# Editing a minibinder against a Vagococcus LytTR-type domain

The target was an HTH LytTR-type domain-containing protein from Vagococcus.

Target sequence: MNTYVKVNNHISNATIHFLKNHLYITSHQGYFKGQTISLKCQDIYYVTSTSVFGGKQICFSYENTYYTLYTQGLGMADYFERHLGL

Starting minibinder: MSRISIRQIRFLLRELREAKERLERGEDKDEIHADVGFVIFLIKQSMGAEALSSVNPEKISKIEAGGSLKKEELIELIEELIKMLEKKLAELQ

Structure prediction before any mutation:
């Protein structure tokens, strides 16, 4: 799935998918361009979901880094929420 | 849910004005492209694609495809987005 992701203060368009208890984020632009971040789902904490700008944003922490997943439509929001235990 | 608040429009305007200033200062253009693409994404989600009917469609498409605009073209796009959002803000006040 492709959407915008914020990693601390850096926004980028990224490919996001869940596989075998891992969340993978591959950034296509900006500061993290060309990098794939791999997060163990069991180490993702403080997951929240809020509605802004007509969509949901899903925020969480992994170690000392803050992440925001911006969603495009209800299907993507449901996908992220289910995998993140919301 | 094509609803946007005055507070949200002001947030988008702040992001665009800051992006323009950073670009004029010579900061990394690729990060500015990402920031502008993000604002376009939020506009479409909150106001619908028709909100961008007054903005250059070739520039929008290039940003959304992950392409790169020249500095002058990117400034022009930012200014078009600001103008559209300022018009929307005036309509809500």

All structures and binding outcomes described here were predicted by computer, not measured.

1. Grafting D30L onto the starting design loosened its predicted grip on the target. The binder's D30, in helix 2, had formed a hydrogen bond with the backbone of target G30, whereas leucine only grazed that residue. A hydrocarbon side chain cannot make this bond, which probably explains the loss. The start remained the working design.

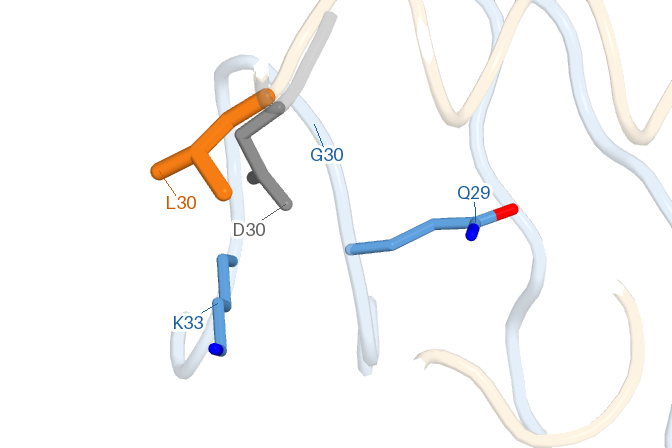
D30L beside target Q29, G30 and K33, with the old side chain in gray, the new one in orange and the target in blue. Here and below, any dashes link polar atoms that lie close in one sampled model; some don't hold up in repeat predictions, and the text doesn't count them.

2. Together, I4L, D35M and S46T kept predicted affinity about the same. The binder's loop residue L4 settled against target F53, and M35 in helix 2 against target I11, firming up two faint contacts. T46 still hydrogen-bonded to the F53 backbone. Salt bridges formed with target K6 and K33, but contacts with target Y70 and G55 lapsed, so gains and losses may have cancelled. The edits were not kept.

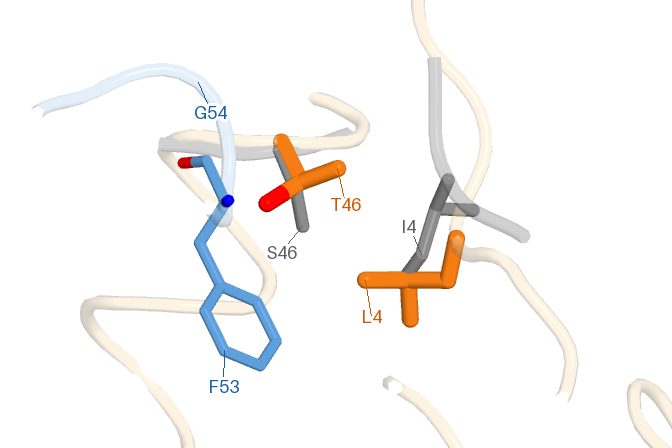
S46T and I4L near target F53 and G54.

3. With S5T, modelled binding stayed roughly where it was. Neither serine nor threonine at this binder loop position touched the target consistently, so the extra methyl group had little to act on. S5 was retained.

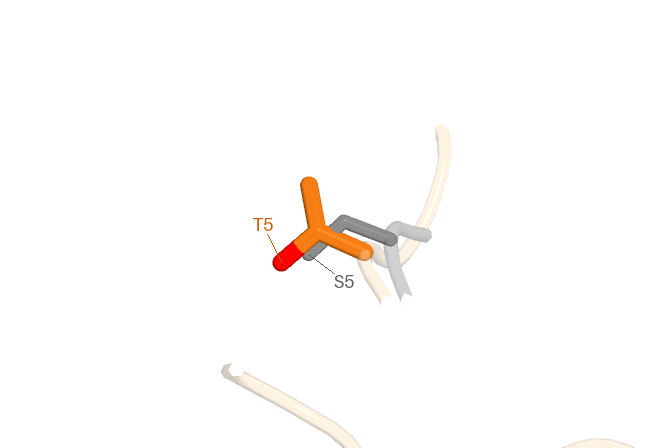
S5T, with no target residue close enough to be drawn.

4. After Q45N, predicted affinity was on a par with the working design. The binder's Q45, in helix 2, lay against target G54 and G55 and hydrogen-bonded to the backbones of G55 and T71. The shorter asparagine kept the T71 bond, made another to the F53 backbone and leaned on target Q72. This apparently even exchange was not adopted.

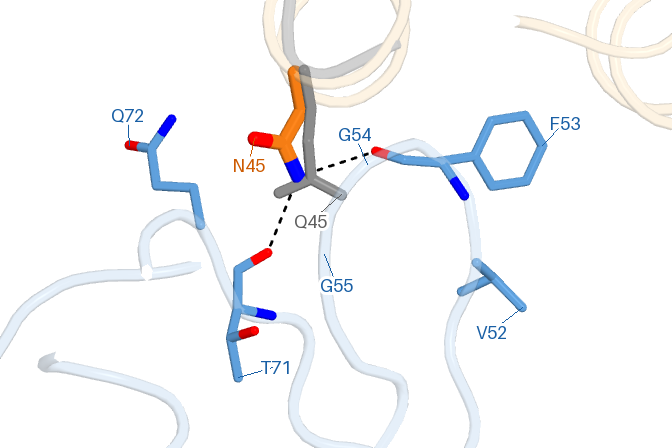
Q45N among target F53, G54, G55, T71 and Q72.

5. L12W, F38I and F41Q greatly weakened predicted binding, and the variant could not be placed reliably on the target. In the working design, L12 of helix 1 touched target F53, while F38 and F41 of helix 2 shared target Y4 and Y70. Crowding by tryptophan or the loss of both rings could have disrupted these hydrophobic contacts, but no single edit could be blamed. All were dropped.

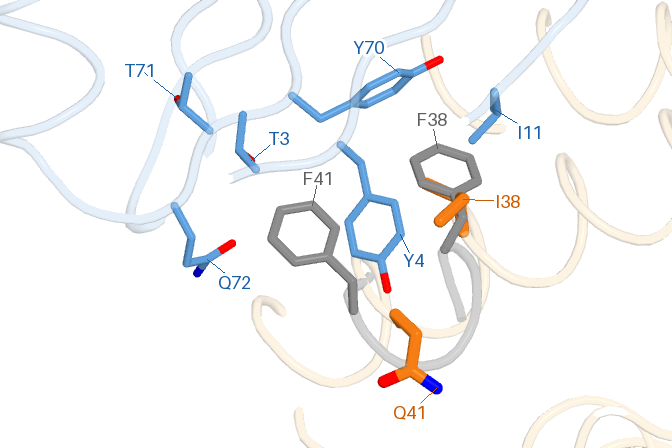
F38I and F41Q near target Y4, I11, Y70 and Q72.

6. Grafting D35R, F38H and F41W onto the working design left its predicted grip essentially unchanged. The binder's H38 still met target Y4, I11 and Y70, W41 extended to target T71, and R35 hydrogen-bonded to the backbone of target N9. Meanwhile, backbone hydrogen bonds to target G55 and F53 disappeared. Other rings seemed acceptable in this combination, but it was not kept.

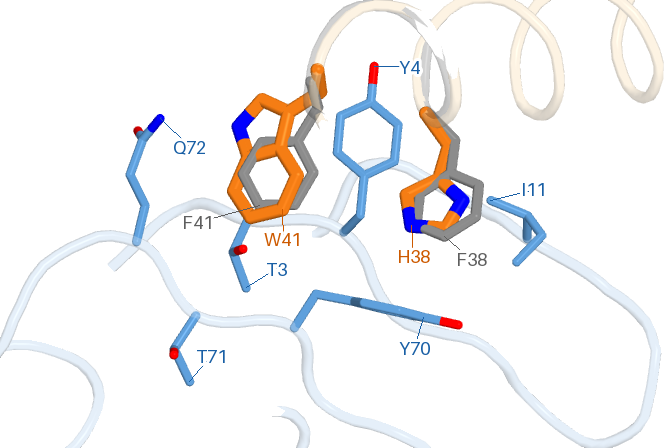
F41W and F38H beside target Y4, I11, Y70, T71 and Q72.

7. E31Y kept computed affinity about level. Like the glutamate it replaced in helix 2, the binder's tyrosine rested against the target's G30 and Y31. This contact evidently did not require a negative charge, and the glutamate stayed.

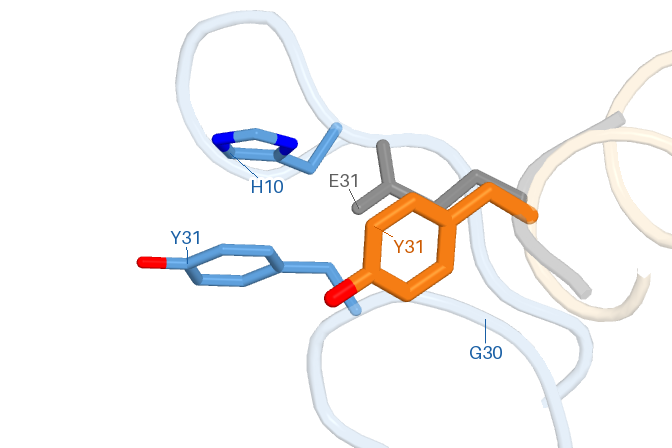
E31Y next to the target's H10, G30 and Y31.

8. When it came to Q8L, predicted binding got worse. Leucine in helix 1 still touched target F53, but the binder's L12 and L42 lost contact with that ring, and Q45 lost its bond to target G55. Although leucine ordinarily suits an aromatic neighbour, here it seemed to unsettle the surrounding fit. Q8 was retained.

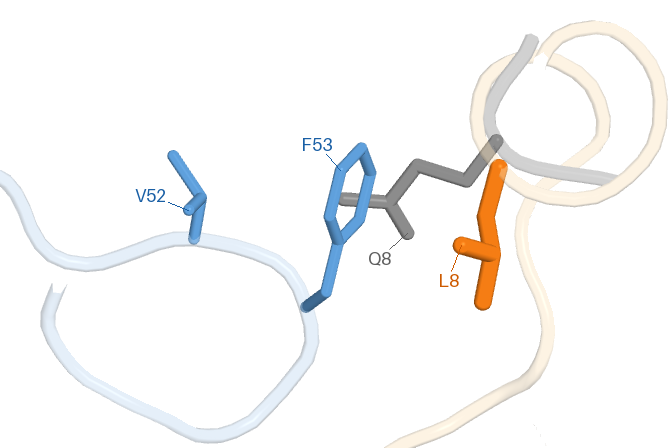
Q8L beside target V52 and F53.

9. After Q8V, F38H and L42I, the binder showed a large loss in predicted affinity and had no dependable bound position. H38 had been tolerated in variant 6, so suspicion fell on positions 8 and 42, both of which had touched target F53. Valine and isoleucine branch close to the backbone and may have fitted poorly in these helices. The variant, which isolated neither edit, was discarded.

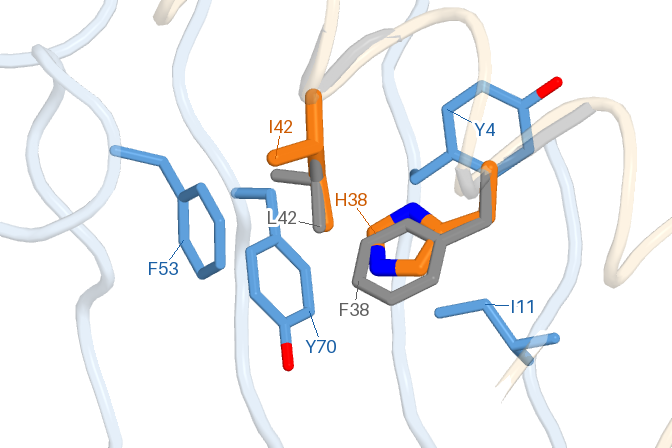
F38H and L42I near target Y4, I11, F53 and Y70, with the variant laid onto the earlier design's pose.

10. F11T left predicted binding about unchanged. The binder's F11, in helix 1, had rested against target F53, whereas the smaller threonine made no lasting contact. This ring was apparently dispensable, perhaps because several other binder residues surrounded F53. The edit was not kept.

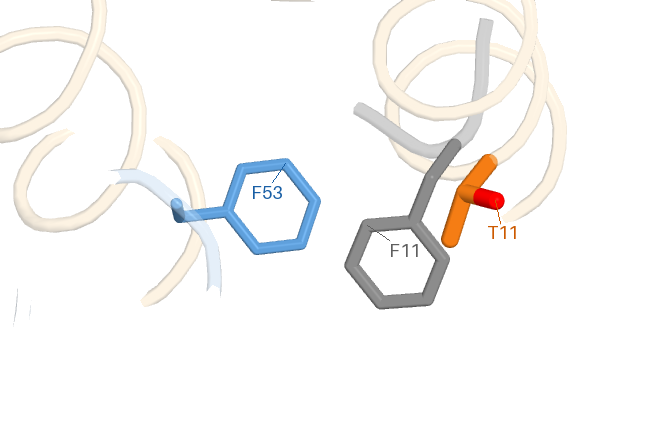
F11T near target F53.

11. Grafting E31K, A34K and F38L onto the working design loosened its modelled grip. The binder's K31 left target G30 and Y31 to bond with the N9 backbone, K34 bonded to target Q29, and L38 kept phenylalanine's partners. Hydrogen bonds to target G30, Y4 and G55 were lost. The long lysines may have shifted helix 2, though the edits were not separated. None was adopted.

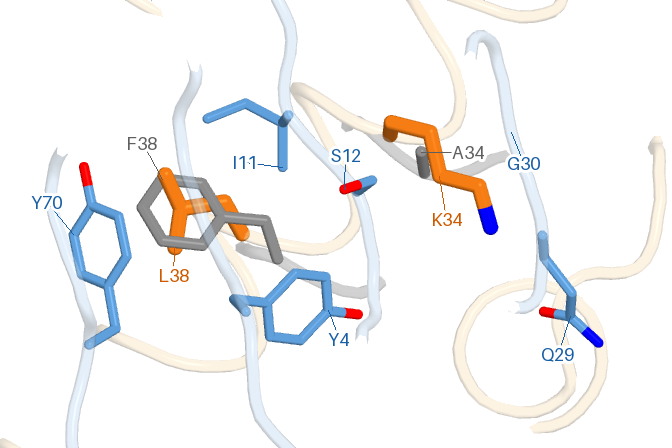
F38L and A34K near target Y4, I11, Q29 and Y70.

12. D35E kept predicted affinity much the same. Its extra methylene let this binder side chain lie against target I11, which aspartate had only brushed. As in variants 2 and 6, closer contact here came with no overall gain, and D35 stayed.

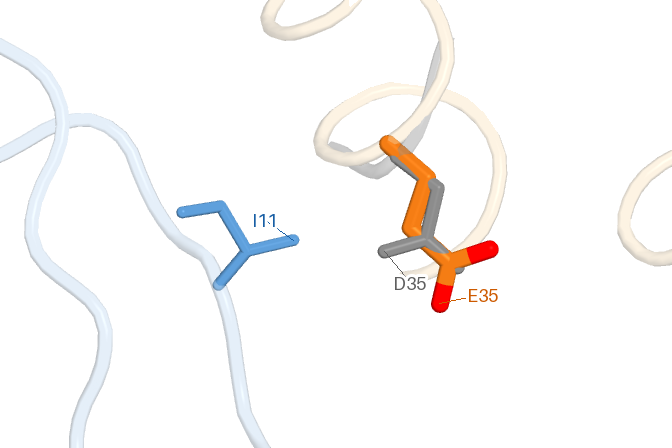
D35E beside target I11.

13. With R14N, H33A and F38L, predicted binding got better. Binder position 14, in helix 1, made no regular target contact before or after, and position 33, in helix 2, only skimmed target Q29. L38 met target Y4, I11 and Y70 as phenylalanine had, while the binder's Q45 lost its bond to target G55. These contacts did not explain the gain. The variant became the working design, with all three edits.

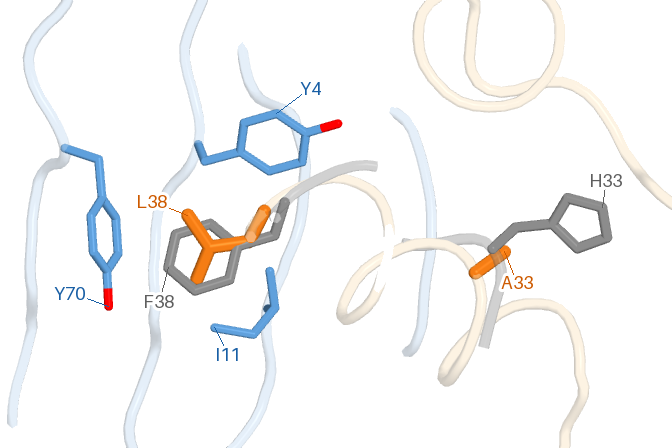
F38L and H33A, with target Y4, I11 and Y70.

14. After the reversal L38F, the binder showed a loss in predicted affinity relative to the new working design. Phenylalanine met the same target residues, but target I11 now touched the binder's D35 instead of A34. This isolated leucine as the better residue alongside N14 and A33, possibly because its smaller side chain let helix 2 seat more comfortably. L38 was retained.

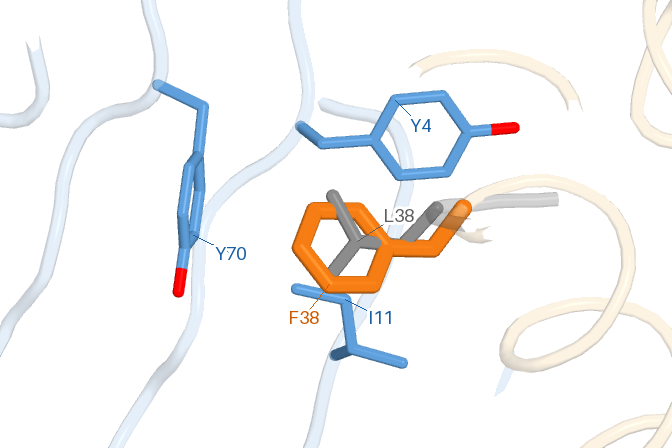
L38F against target Y4, I11 and Y70.

15. Q45L left computed binding essentially unchanged. Leucine gave up the binder's hydrogen bond to the backbone of target T71 and lay against target G55 and Q72. Nonpolar contact may have compensated, so this position seemed not to require an amide. Q45 stayed.

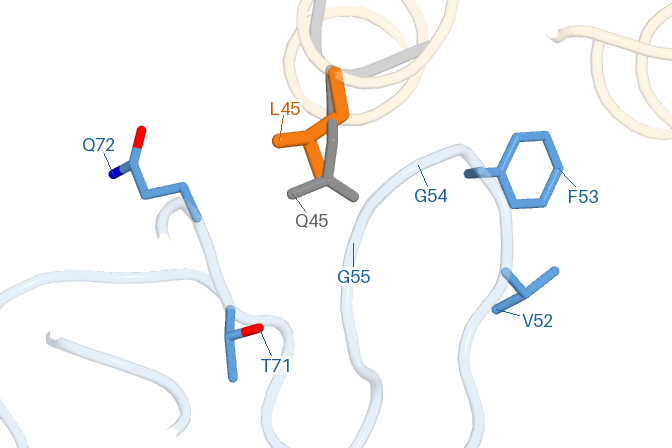
Q45L among target G54, G55, T71 and Q72.

16. Grafting G66L onto the working design improved its predicted grip. Glycine in this binder loop had only grazed target Q29, whereas leucine reached across to rest on N13 in a target strand. Supplying a side chain where there had been none probably extended the buried surface. The edit joined the working design.

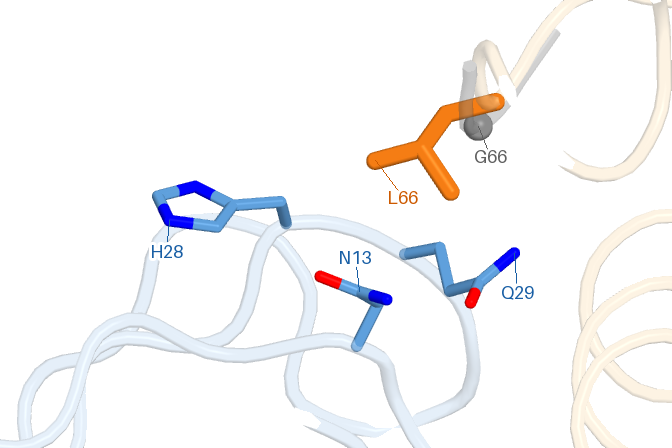
G66L near target N13, H28 and Q29.

17. D30Y, E31A and Q45L together lowered predicted affinity. The binder's new tyrosine and alanine made only glancing contact with target G30, losing both the hydrogen bond to its backbone and the contact with target Y31. L45 lay against target G54, G55 and Q72. Since Q45L alone had been neutral, the other edits were the likelier cause, echoing variant 1. The variant was dropped.

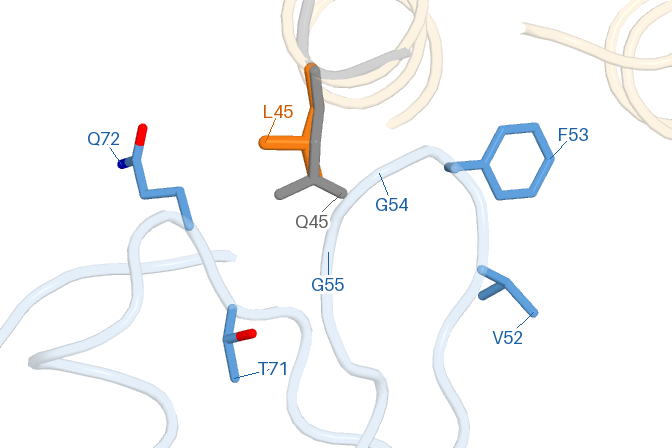
Q45L beside target G54, G55, T71 and Q72.

18. With E31G, L38M and L66A, predicted binding got much worse. The binder's G31 lost contact with target Y31, and A66 touched target Q29 instead of N13, while M38 kept leucine's partners. Shortening two side chains plausibly thinned the interface, and glycine may also have destabilised helix 2. The individual effects were unresolved, and none of the edits was kept.

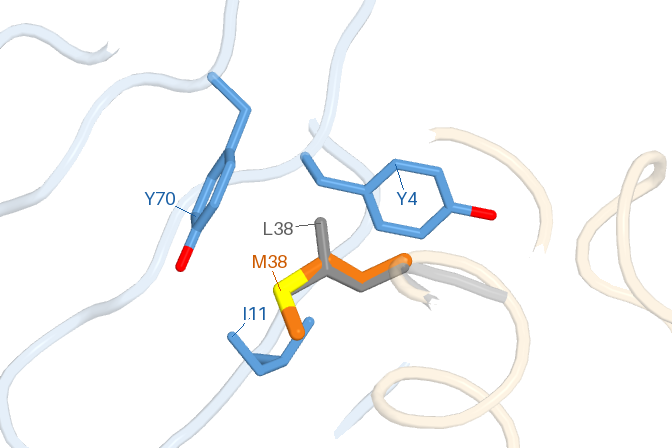
L38M against target Y4, I11 and Y70.

19. After D35N, L42I and L66F, the binder showed a large loss in predicted affinity. Its F66 spread over target N13, H28 and Q29, while N35 still only brushed target I11. I42 touched target F53, but the binder's I4 and L12 no longer did. As in variant 9, L42I may have disturbed the fit around F53, although it was never tested alone. The working design stood.

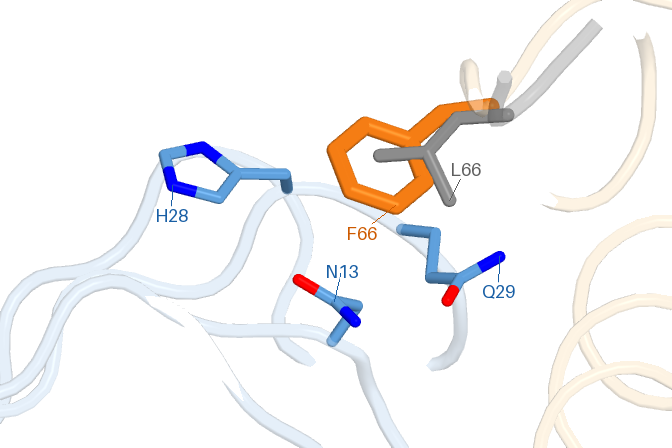
L66F near target N13, H28 and Q29.

The best design overall was variant 16, carrying R14N, H33A, F38L and G66L. It was predicted to bind better than the start, with a confidently modelled interface.

Final sequence: MSRISIRQIRFLLNELREAKERLERGEDKDEIAADVGLVIFLIKQSMGAEALSSVNPEKISKIEALGSLKKEELIELIEELIKMLEKKLAELQ

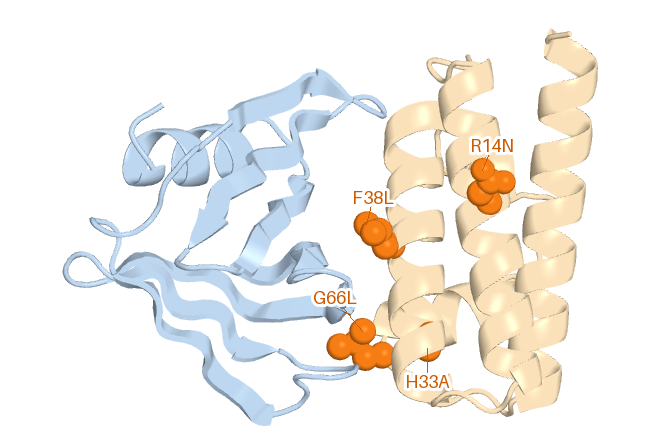
The final complex, with the target in pale blue, the binder in pale orange and side chains that differ from the start as orange spheres.

The predictions favored a binder that covered two hydrophobic sites. At target Y4, I11 and Y70, they favored leucine over phenylalanine at binder position 38, flanked by a small A34 and an aromatic residue at 41. Around target F53, they favored keeping the binder's Q8, L12 and L42, with S46 bonding to the target backbone and I4 and F11 adding contact. At the edge, they favored D30 for its hydrogen bond to target G30, glutamate or tyrosine at 31, and leucine at 66 to reach target N13. Binder positions 5, 11, 35 and 45 tolerated substitution without predicted gain.

The edits to avoid, on these predictions, were leucine at binder position 8 or 30. Isoleucine at 42, lysines at 31 and 34, very small residues at 31, alanine or phenylalanine at 66, and the trio L12W, F38I and F41Q were also suspect, though they appeared only in combinations. Extra contacts did not by themselves raise predicted affinity, and variants that loosened the cluster around target F53 by displacing the binder's L12 fared poorly.